# Designing a minibinder against a rhodanese domain-containing protein

The binder covers a largely nonpolar, helical surface near the C-terminus of a rhodanese domain-containing protein from *Emiliania huxleyi*, along with neighboring helices and loops. It is a 76-residue minibinder with three helices.

Target sequence: MSTSRRDAALAELRARTAGFAGLPLASASDVISMQQGGRDVILIDVRSPPERAVSTLPGALDQHSFAALAREEPERVAAAVLVPFCTIGFRSGLYCEWIRGGGLGMAASSELDVRNGEGVVLWSHDVGTFVQDGAPVRSLHVYGSAWDLAADGFDTVTFGPAGHLSAALRVAWQWFGSWR

Starting binder: MKVEEVLGGNKQEYTIDEAFKALIKYLKSLGFSEELIKKNEKELKDLIEAVFERYAKDGKIKADTTLKRFMKLFDM

Here is the predicted structure of the unmutated complex.
């Protein structure tokens, strides 16, 4: 059952990331291997506040905190592996393209090491650790019923129809509305 | 329903009215109620106007590269 859900989550990842040519993915094992190898890996949770409030990855920054870090410590960001993540790779893929396209305002943005995190659904199968205010929790927001594919043992949260529409509108404004 | 099915066959470019109608059809196919769509209609119109200000040429946007990608944001 959990293996079947993991296979379905991989299929969703593939479908949602197919449009991001040349953008490498980062699995949980990729991140762990890089960290064990001494690399500075910066995890960036690009999900909305209600999603992050349920739980996130240990040590992950939100978009606001990451933008501030990039302004305050640009040499660290330039030397790090940047791993944006969301539920299943779509929103984080857009964020990766934005970084590589100069959205942070950094010199040589195309040379930044940016990898698209596979997302919290797949990480639940591989890592299994999520935190709320730094403490381990079993809760995990998976956005919608189509991605309620987390590993056994998680209490999953989804948007209802109004929340789903609000979340989609926020994403649409971010990427297709005016930049202000 | 897949966004490709809503945008359908031969149409390569959309006016704002055509794109809005396609968006509403797509939202219904995703299971959003008429009531919820109507409640958010002003914001949906404002958003599609912003998309057209950025991407339209001669009052139209491309189906495959702009409208399709925009509409897929609602199937997350």
């Amino acid at each position: 059952m959990s293996t079947s859900r993991r296979d379905a989550a991989l299929a969703e990842l593939r479908a949602r990331t197919a449009g991001f040519a040349g953008l490498p993915l980062a699995s949980a094992s990729d991140v762990i291997s890089m960290q064990q190898g001494g690399r500075d890996v910066i995890l960036i949770d690009v999900r909305s506040p209600p999603e992050r409030a349920v739980s996130t990855l240990p040590g992950a920054l939100d978009q606001h905190s990451f933008a501030a870090l990039a302004r305050e410590e640009p040499e660290r960001v330039a030397a790090a592996v940047l791993v944006p993540f969301c539920t299943i790779g779509f929103r984080s893929g857009l964020y990766c393209e934005w970084i590589r396209g100069g959205g942070l305002g950094m010199a040589a943005s195309s040379e930044l090491d940016v990898r698209n995190g596979e997302g919290v659904v797949l990480w639940s199968h591989d890592v299994g650790t999520f935190v709320q205010d730094g403490a381990p929790v079993r809760s995990l927001h998976v956005y919608g019923s189509a991605w309620d594919l987390a590993a056994d043992g998680f209490d999953t949260v989804t948007f209802g129809p109004a929340g789903h529409l609000s979340a989609a509108l926020r994403v649409a404004w971010q990427w297709f509305g005016s930049w202000r | 329903m897949k966004v490709e099915e809503v945008l359908g066959g031969n149409k390569q470019e959309y006016t704002i009215d055509e794109a809005f109608k396609a968006l509403i059809k797509y939202l219904k196919s995703l299971g959003f109620s008429e009531e919820l769509i109507k409640k958010n209609e002003k914001e949906l119109k404002d958003l599609i106007e912003a998309v057209f200000e950025r991407y339209a040429k001669d009052g139209k946007i491309k189906a495959d590269t702009t409208l399709k990608r925009f509409m897929k944001l609602f199937d997350m």

Every structure and outcome here comes from prediction, and none has been measured. Each step makes one or more changes to the binder and is compared with the best design so far.

## The end of helix 2

What does R54N do near the end of the binder's helix 2? It outperforms the starting design in silico and is carried forward. Arginine hydrogen-bonds to the backbone of the target's G177, whereas asparagine bonds to the backbones of both F176 and G177 and touches W179. A short amide plausibly suits this exposed backbone.

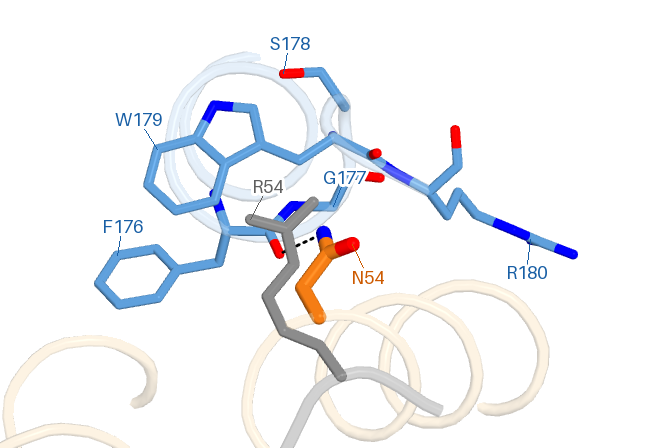
R54N beside target F176, G177 and W179, with the old side chain gray, the new one orange and target residues blue. Throughout, dashed lines are the polar contacts of just the one model drawn; the text follows the consensus of the predictions, so the two can differ.

## Along the binding face

How does L27F+F32R+L36V+E43Q fare? Computed binding drops sharply, and the binder has no reliable placement. The original F32 and L36 cover the target's P161 and L165, while E43 hydrogen-bonds to its W173. Putting a charge on that nonpolar patch may be costly, though no change is tested alone.

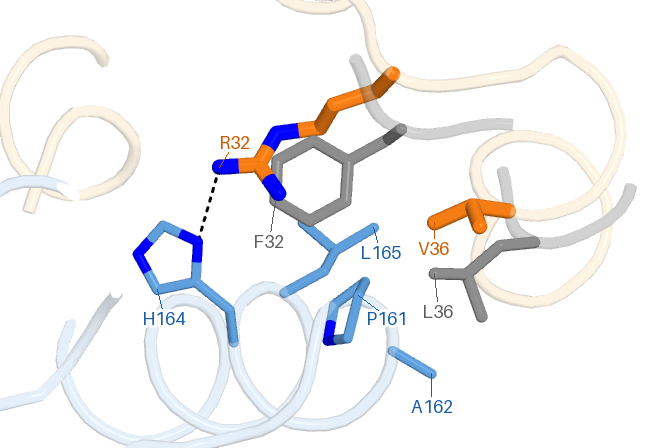
F32R+L36V near target P161, A162, H164 and L165.

What about L47F+A50G+F70M+K72L, across helices 2 and 3? It scores below the best design so far. F47 reaches more of the target, but G50 gives up alanine's contact with target W173 and G177, M70 leaves A172, and L72 lacks the backbone hydrogen bond to R16. Those losses may outweigh the gain.

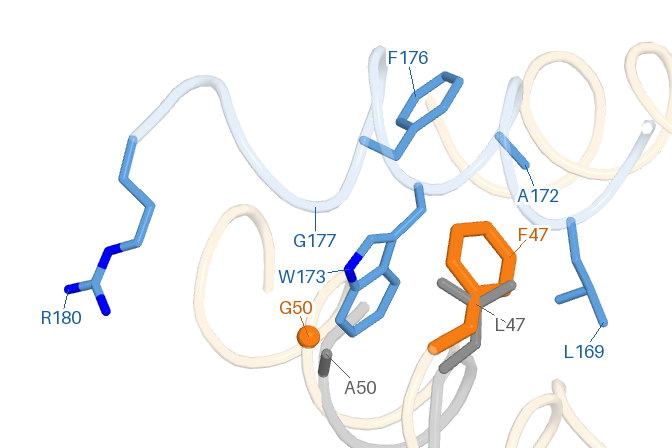
L47F+A50G near target L169, A172, W173, F176 and G177.

## Helix 3 and the binder's tail

What follows from K62P+F70L+M71F+M76Q? The calculation favors it, and all four changes join R54N in the best design so far. Leucine keeps phenylalanine's contacts with target A172 and F176, while positions 62 and 71 stay off the interface. Residue 76 trades a backbone hydrogen bond with the target's A146 for one with H164 and now rests against W147. Credit belongs to the set as a whole.

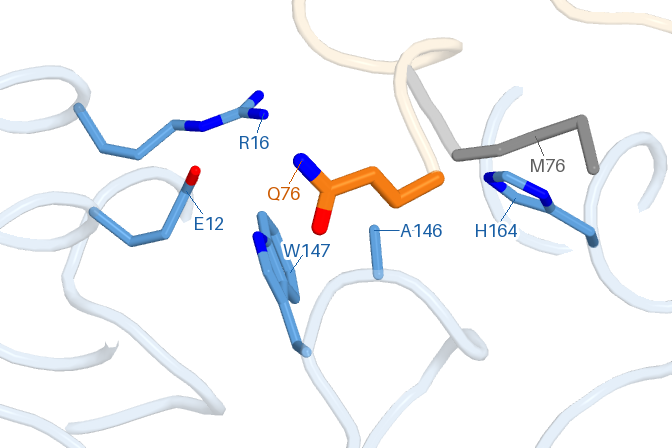
M76Q near target A146, W147 and H164.

And F32L+D46Y+V51R+Q76M? This variant underperforms badly in silico, leaving its position on the target uncertain. Before the changes, F32 covers target P161, H164 and L165, D46 meets W173, and V51 meets F176. Arginine may be ill suited to that last, nonpolar contact. Methionine at 76 is less suspect, since earlier designs dock with it.

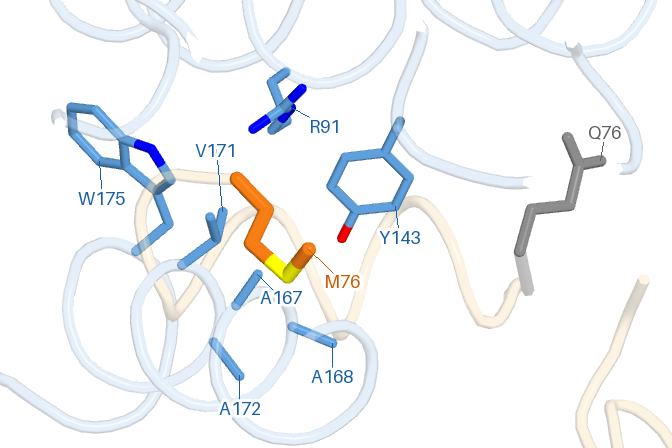
Q76M, overlaid on the earlier design's pose, with target R91, Y143, V171 and W175.

Does E34D+N54R+K72F+Q76F shift the prediction? It is predicted to be neutral and is not kept. Position 34 remains away from the target. R54 bonds to the backbone of target W175 in place of F176 and G177, F72 adds R16 to lysine's contact with F90, and F76 moves from W147 toward A146, G160 and P161. Gains elsewhere could be masking a cost from restoring arginine.

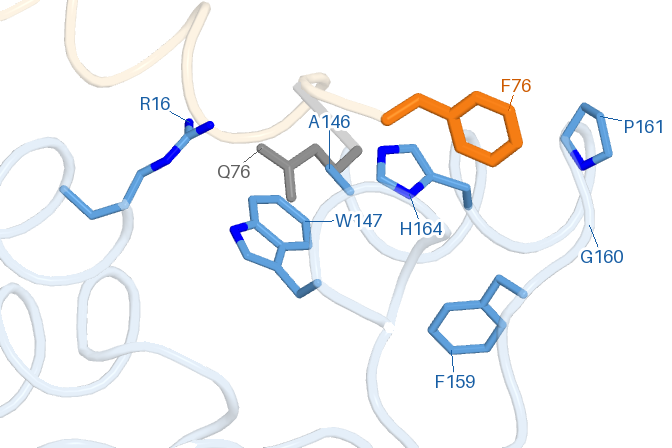
Q76F near target A146, W147, G160, P161 and H164.

How does the calculation treat Y55F+D58N+D64K+Q76L? It is strongly disfavored, with no dependable bound structure. Phenylalanine lacks the hydroxyl with which Y55 presumably bonds to the backbone of target W175, and leucine replaces the Q76 that meets W147. D58 and D64 lie off the interface, so any effect of losing their charges would be indirect.

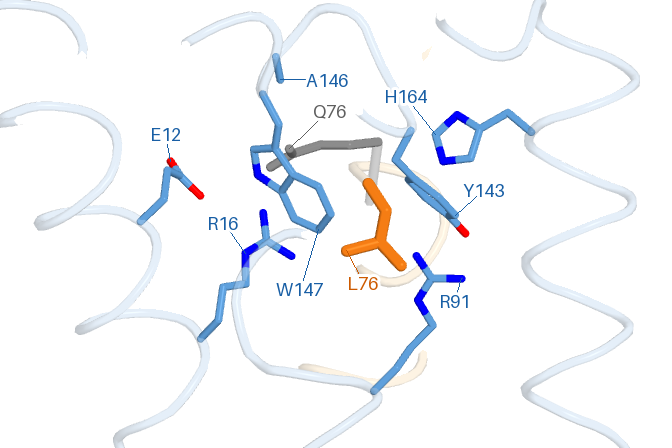
Q76L, overlaid on the earlier design's pose, with target A146, W147 and H164.

## The ridge from target L165 to F176

What happens with L36D+N40M+D46S+Y55I along helix 2? Computed binding goes far down. M40 adds target S166 and L169 to asparagine's contact with L165, but D36 loses P161 and L165, S46 only grazes W173, and I55 loses both W175 and F176. Giving up nonpolar cover at both ends of the helix is a likely cause.

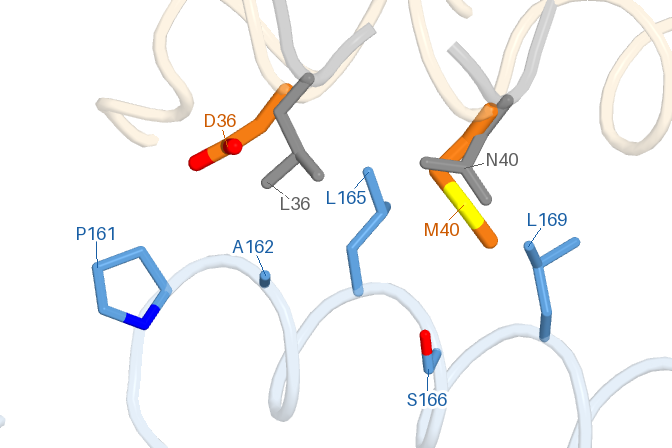
L36D+N40M near target P161, A162, L165, S166 and L169.

What is the effect of L47Q, in the middle of helix 2? It is predicted to be deleterious. Glutamine retains leucine's contacts with target A172 and W173 and adds a hydrogen bond to the A172 backbone, while binder E53 gains a salt bridge to target R180. These additions apparently fail to repay the cost of placing a polar amide against a nonpolar surface.

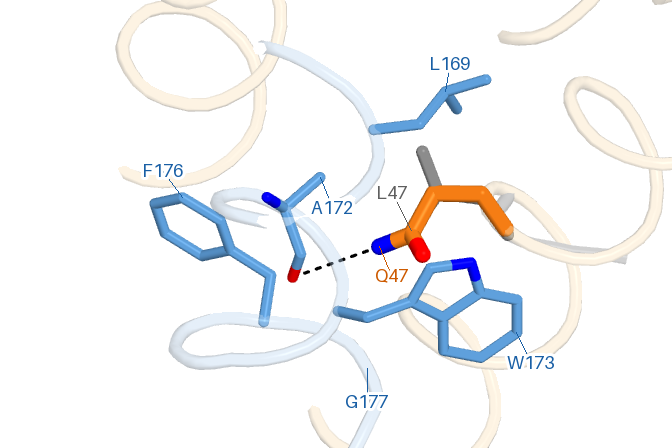
L47Q near target A172, W173 and F176.

Where does N40A+L44M+D46E+L70F land? It scores far below the best design so far, and no trustworthy complex emerges. Beforehand, N40 touches target L165, L44 skims L169, D46 meets W173, and L70 lies against A172 and F176. The starting design accommodates F70, so these contacts point to no clear culprit.

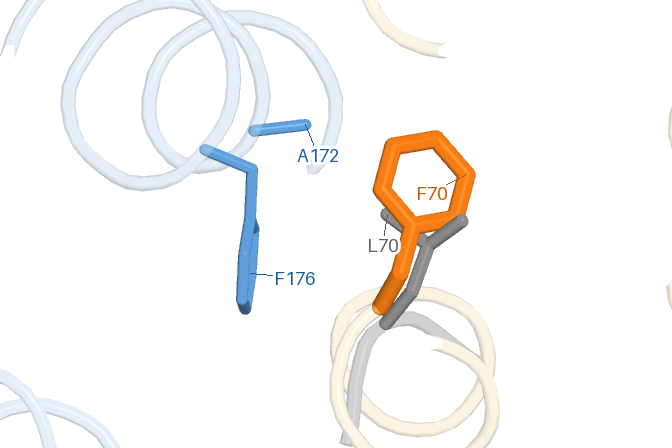
L70F beside target A172 and F176.

## Around target F176

What does V51L do in helix 2? Computed binding stays about level, and valine is retained. Either side chain leans on the target's F176, so the extra carbon seems to fit without adding anything useful.

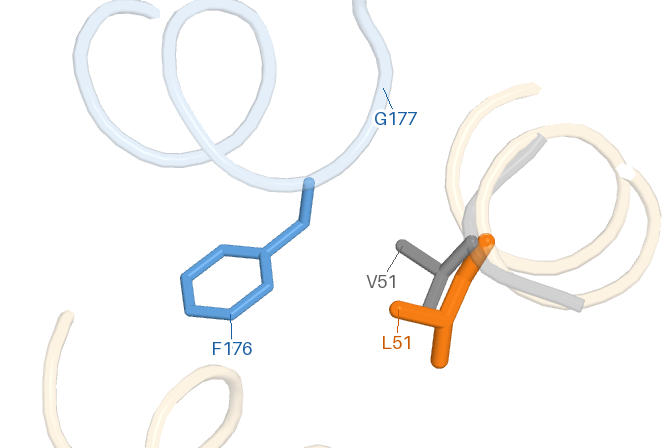
V51L beside target F176 and G177.

And R69I, in helix 3? It underperforms in silico. Arginine stretches across the target's F20, F90, L94 and F176, hydrogen-bonds to the G19 backbone and forms a salt bridge with E97. Isoleucine keeps only F176, which suggests that this site rewards a long side chain with a charged tip.

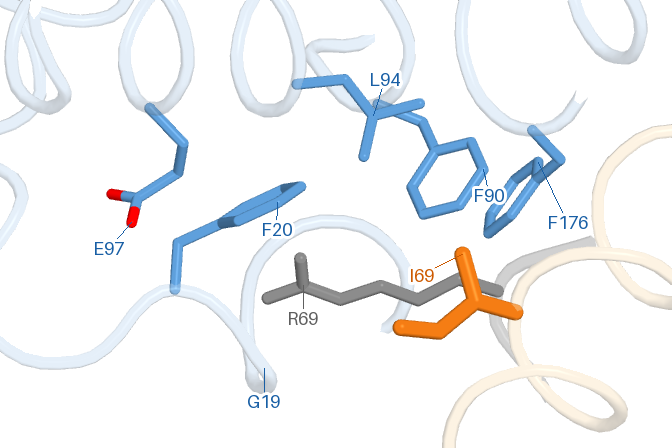
R69I among target G19, F20, F90, L94, E97 and F176.

## Helix contacts and the charged rim

How does L36A+L70A+D75N+Q76K come out? The calculation heavily disfavors it and cannot settle on a binding mode. The alanines shorten leucines that cover target L165 and F176. D75N removes the charge that pairs with target R16, and Q76K replaces the amide beside W147 with a positive charge. Any of these could contribute.

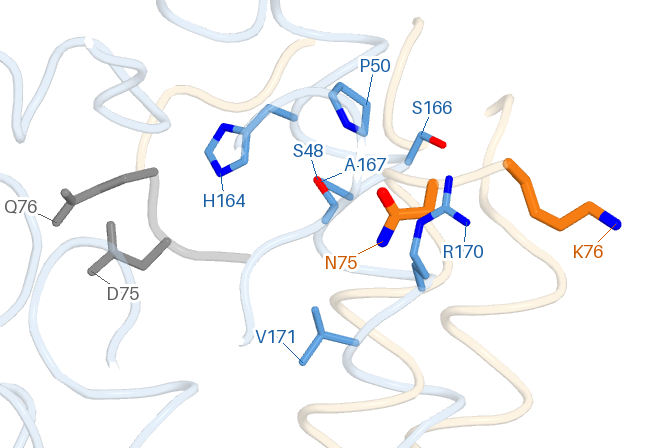
D75N+Q76K, overlaid on the earlier design's pose, with target H164, S166, A167 and R170.

What about L70M alone? It is predicted to be neutral, so leucine stays. Methionine touches the same target residues, A172 and F176, suggesting that this helix 3 position accepts several sizable nonpolar side chains.

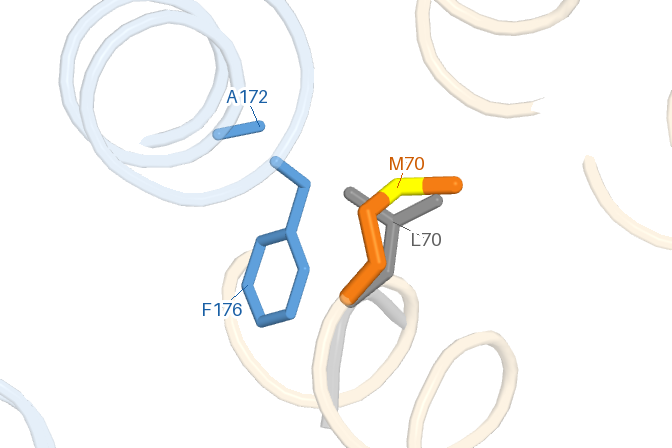
L70M beside target A172 and F176.

What comes of L27M+R69K+L70T+L73M? Computed binding falls steeply, and the docking becomes unreliable. L27 originally touches target L165, while R69, L70 and L73 all converge on F176, with L73 also reaching F90, V171 and A172. Reshaping this helix 3 cluster all at once may undo its fit.

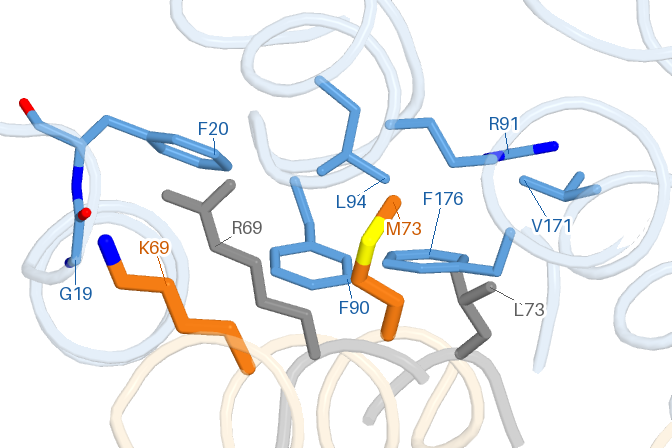
R69K+L73M, overlaid on the earlier design's pose, with target F20, F90, L94, V171 and F176.

How does F32R+L36M+T66F+R69K compare? It scores well below the best design so far. R32 hydrogen-bonds to target H164, but both it and M36 lose P161 and L165. F66 and K69 shift from target F176 to W175, and lysine keeps the E97 salt bridge while losing G19, F20 and F90. The salt bridge alone seems insufficient to offset these losses.

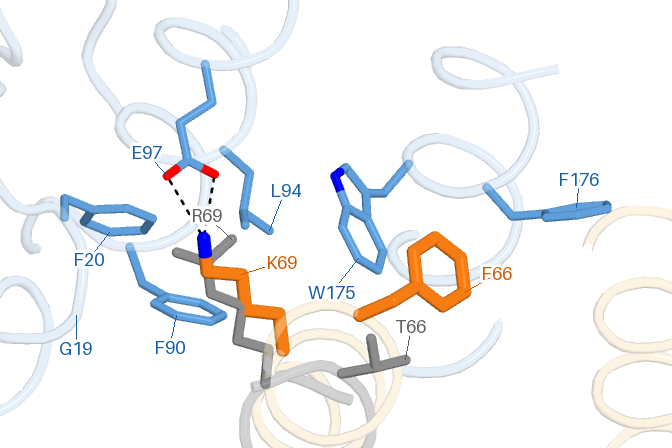
T66F+R69K near target F90, L94, E97, W175 and F176.

## Helix 2 against target W173 and F176

What does V51A do? It is predicted to be severely deleterious, and the binder can no longer be placed with confidence. Valine contacts the target's F176, as leucine does at this position. Alanine is probably too short to fill that space, though it might also weaken the binder's own core.

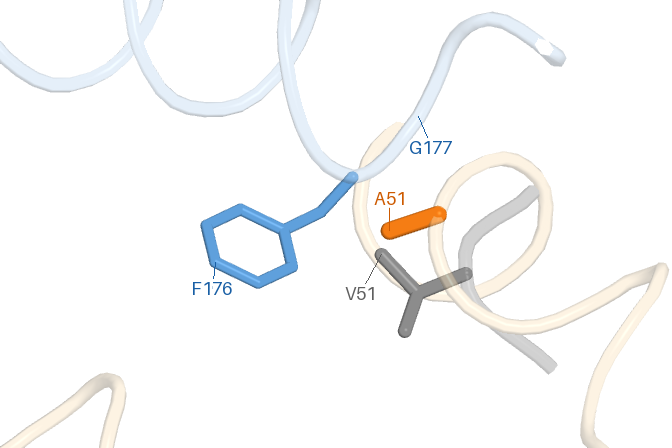
V51A, overlaid on the earlier design's pose, with target F176 and G177.

And L47I? It scores about the same as the best design so far and is not adopted. Isoleucine preserves the contacts with target A172 and W173. Binder E43 loses some contact with W173, while E53 gains a salt bridge to target R180. Alongside L47Q, this suggests that nonpolar character matters more here than branching.

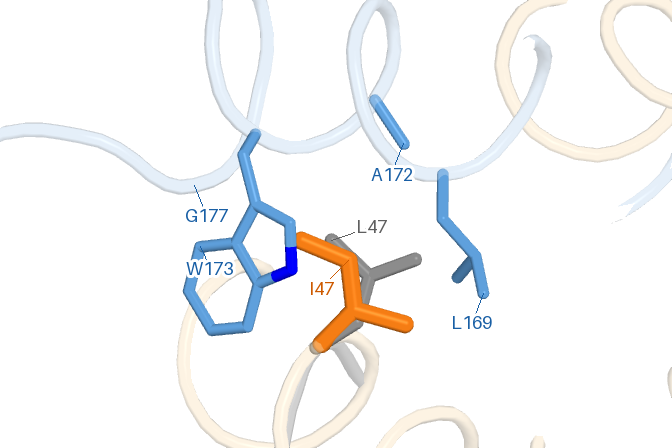
L47I near target L169, A172, W173 and G177.

## What the target wants from a binder

The best design overall carries R54N+K62P+F70L+M71F+M76Q. It outperforms the starting design in silico, with a confidently predicted interface.

Final binder: MKVEEVLGGNKQEYTIDEAFKALIKYLKSLGFSEELIKKNEKELKDLIEAVFENYAKDGKIPADTTLKRLFKLFDQ

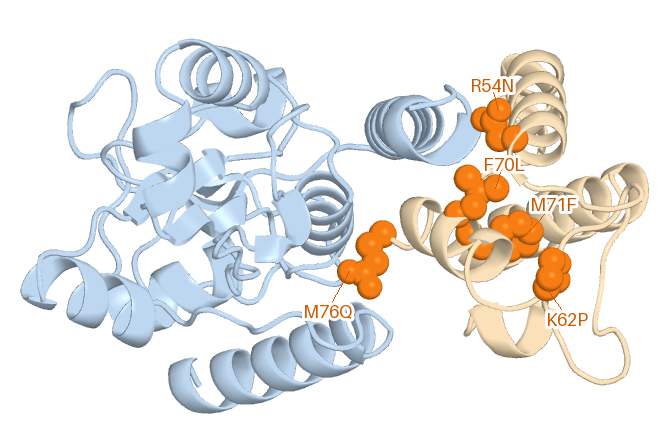
The whole final complex, with the target pale blue, the binder pale orange and side chains that differ from the start as orange spheres.

The predictions favor continuous nonpolar cover of the target from P161 to F176. Binder position 47 suits leucine or isoleucine against target A172 and W173. Around target F176, position 51 suits valine or leucine, and position 70 leucine or methionine. Binder F32, L36, Y55, L73 and F74 complete the cover, although none is tested alone.

At the edges, the calculation favors asparagine at binder position 54, against the target's F176 and G177 backbone, and arginine at 69, spanning target F90 and L94 to reach E97. Binder D75 pairs with target R16, while position 76 appears more adaptable.

The changes to avoid on these predictions are alanine at 51, glutamine at 47 and isoleucine at 69. Charges at 32 or 36 also look risky, though that evidence comes only from combined changes. An added hydrogen bond is not expected to make up for lost nonpolar fit.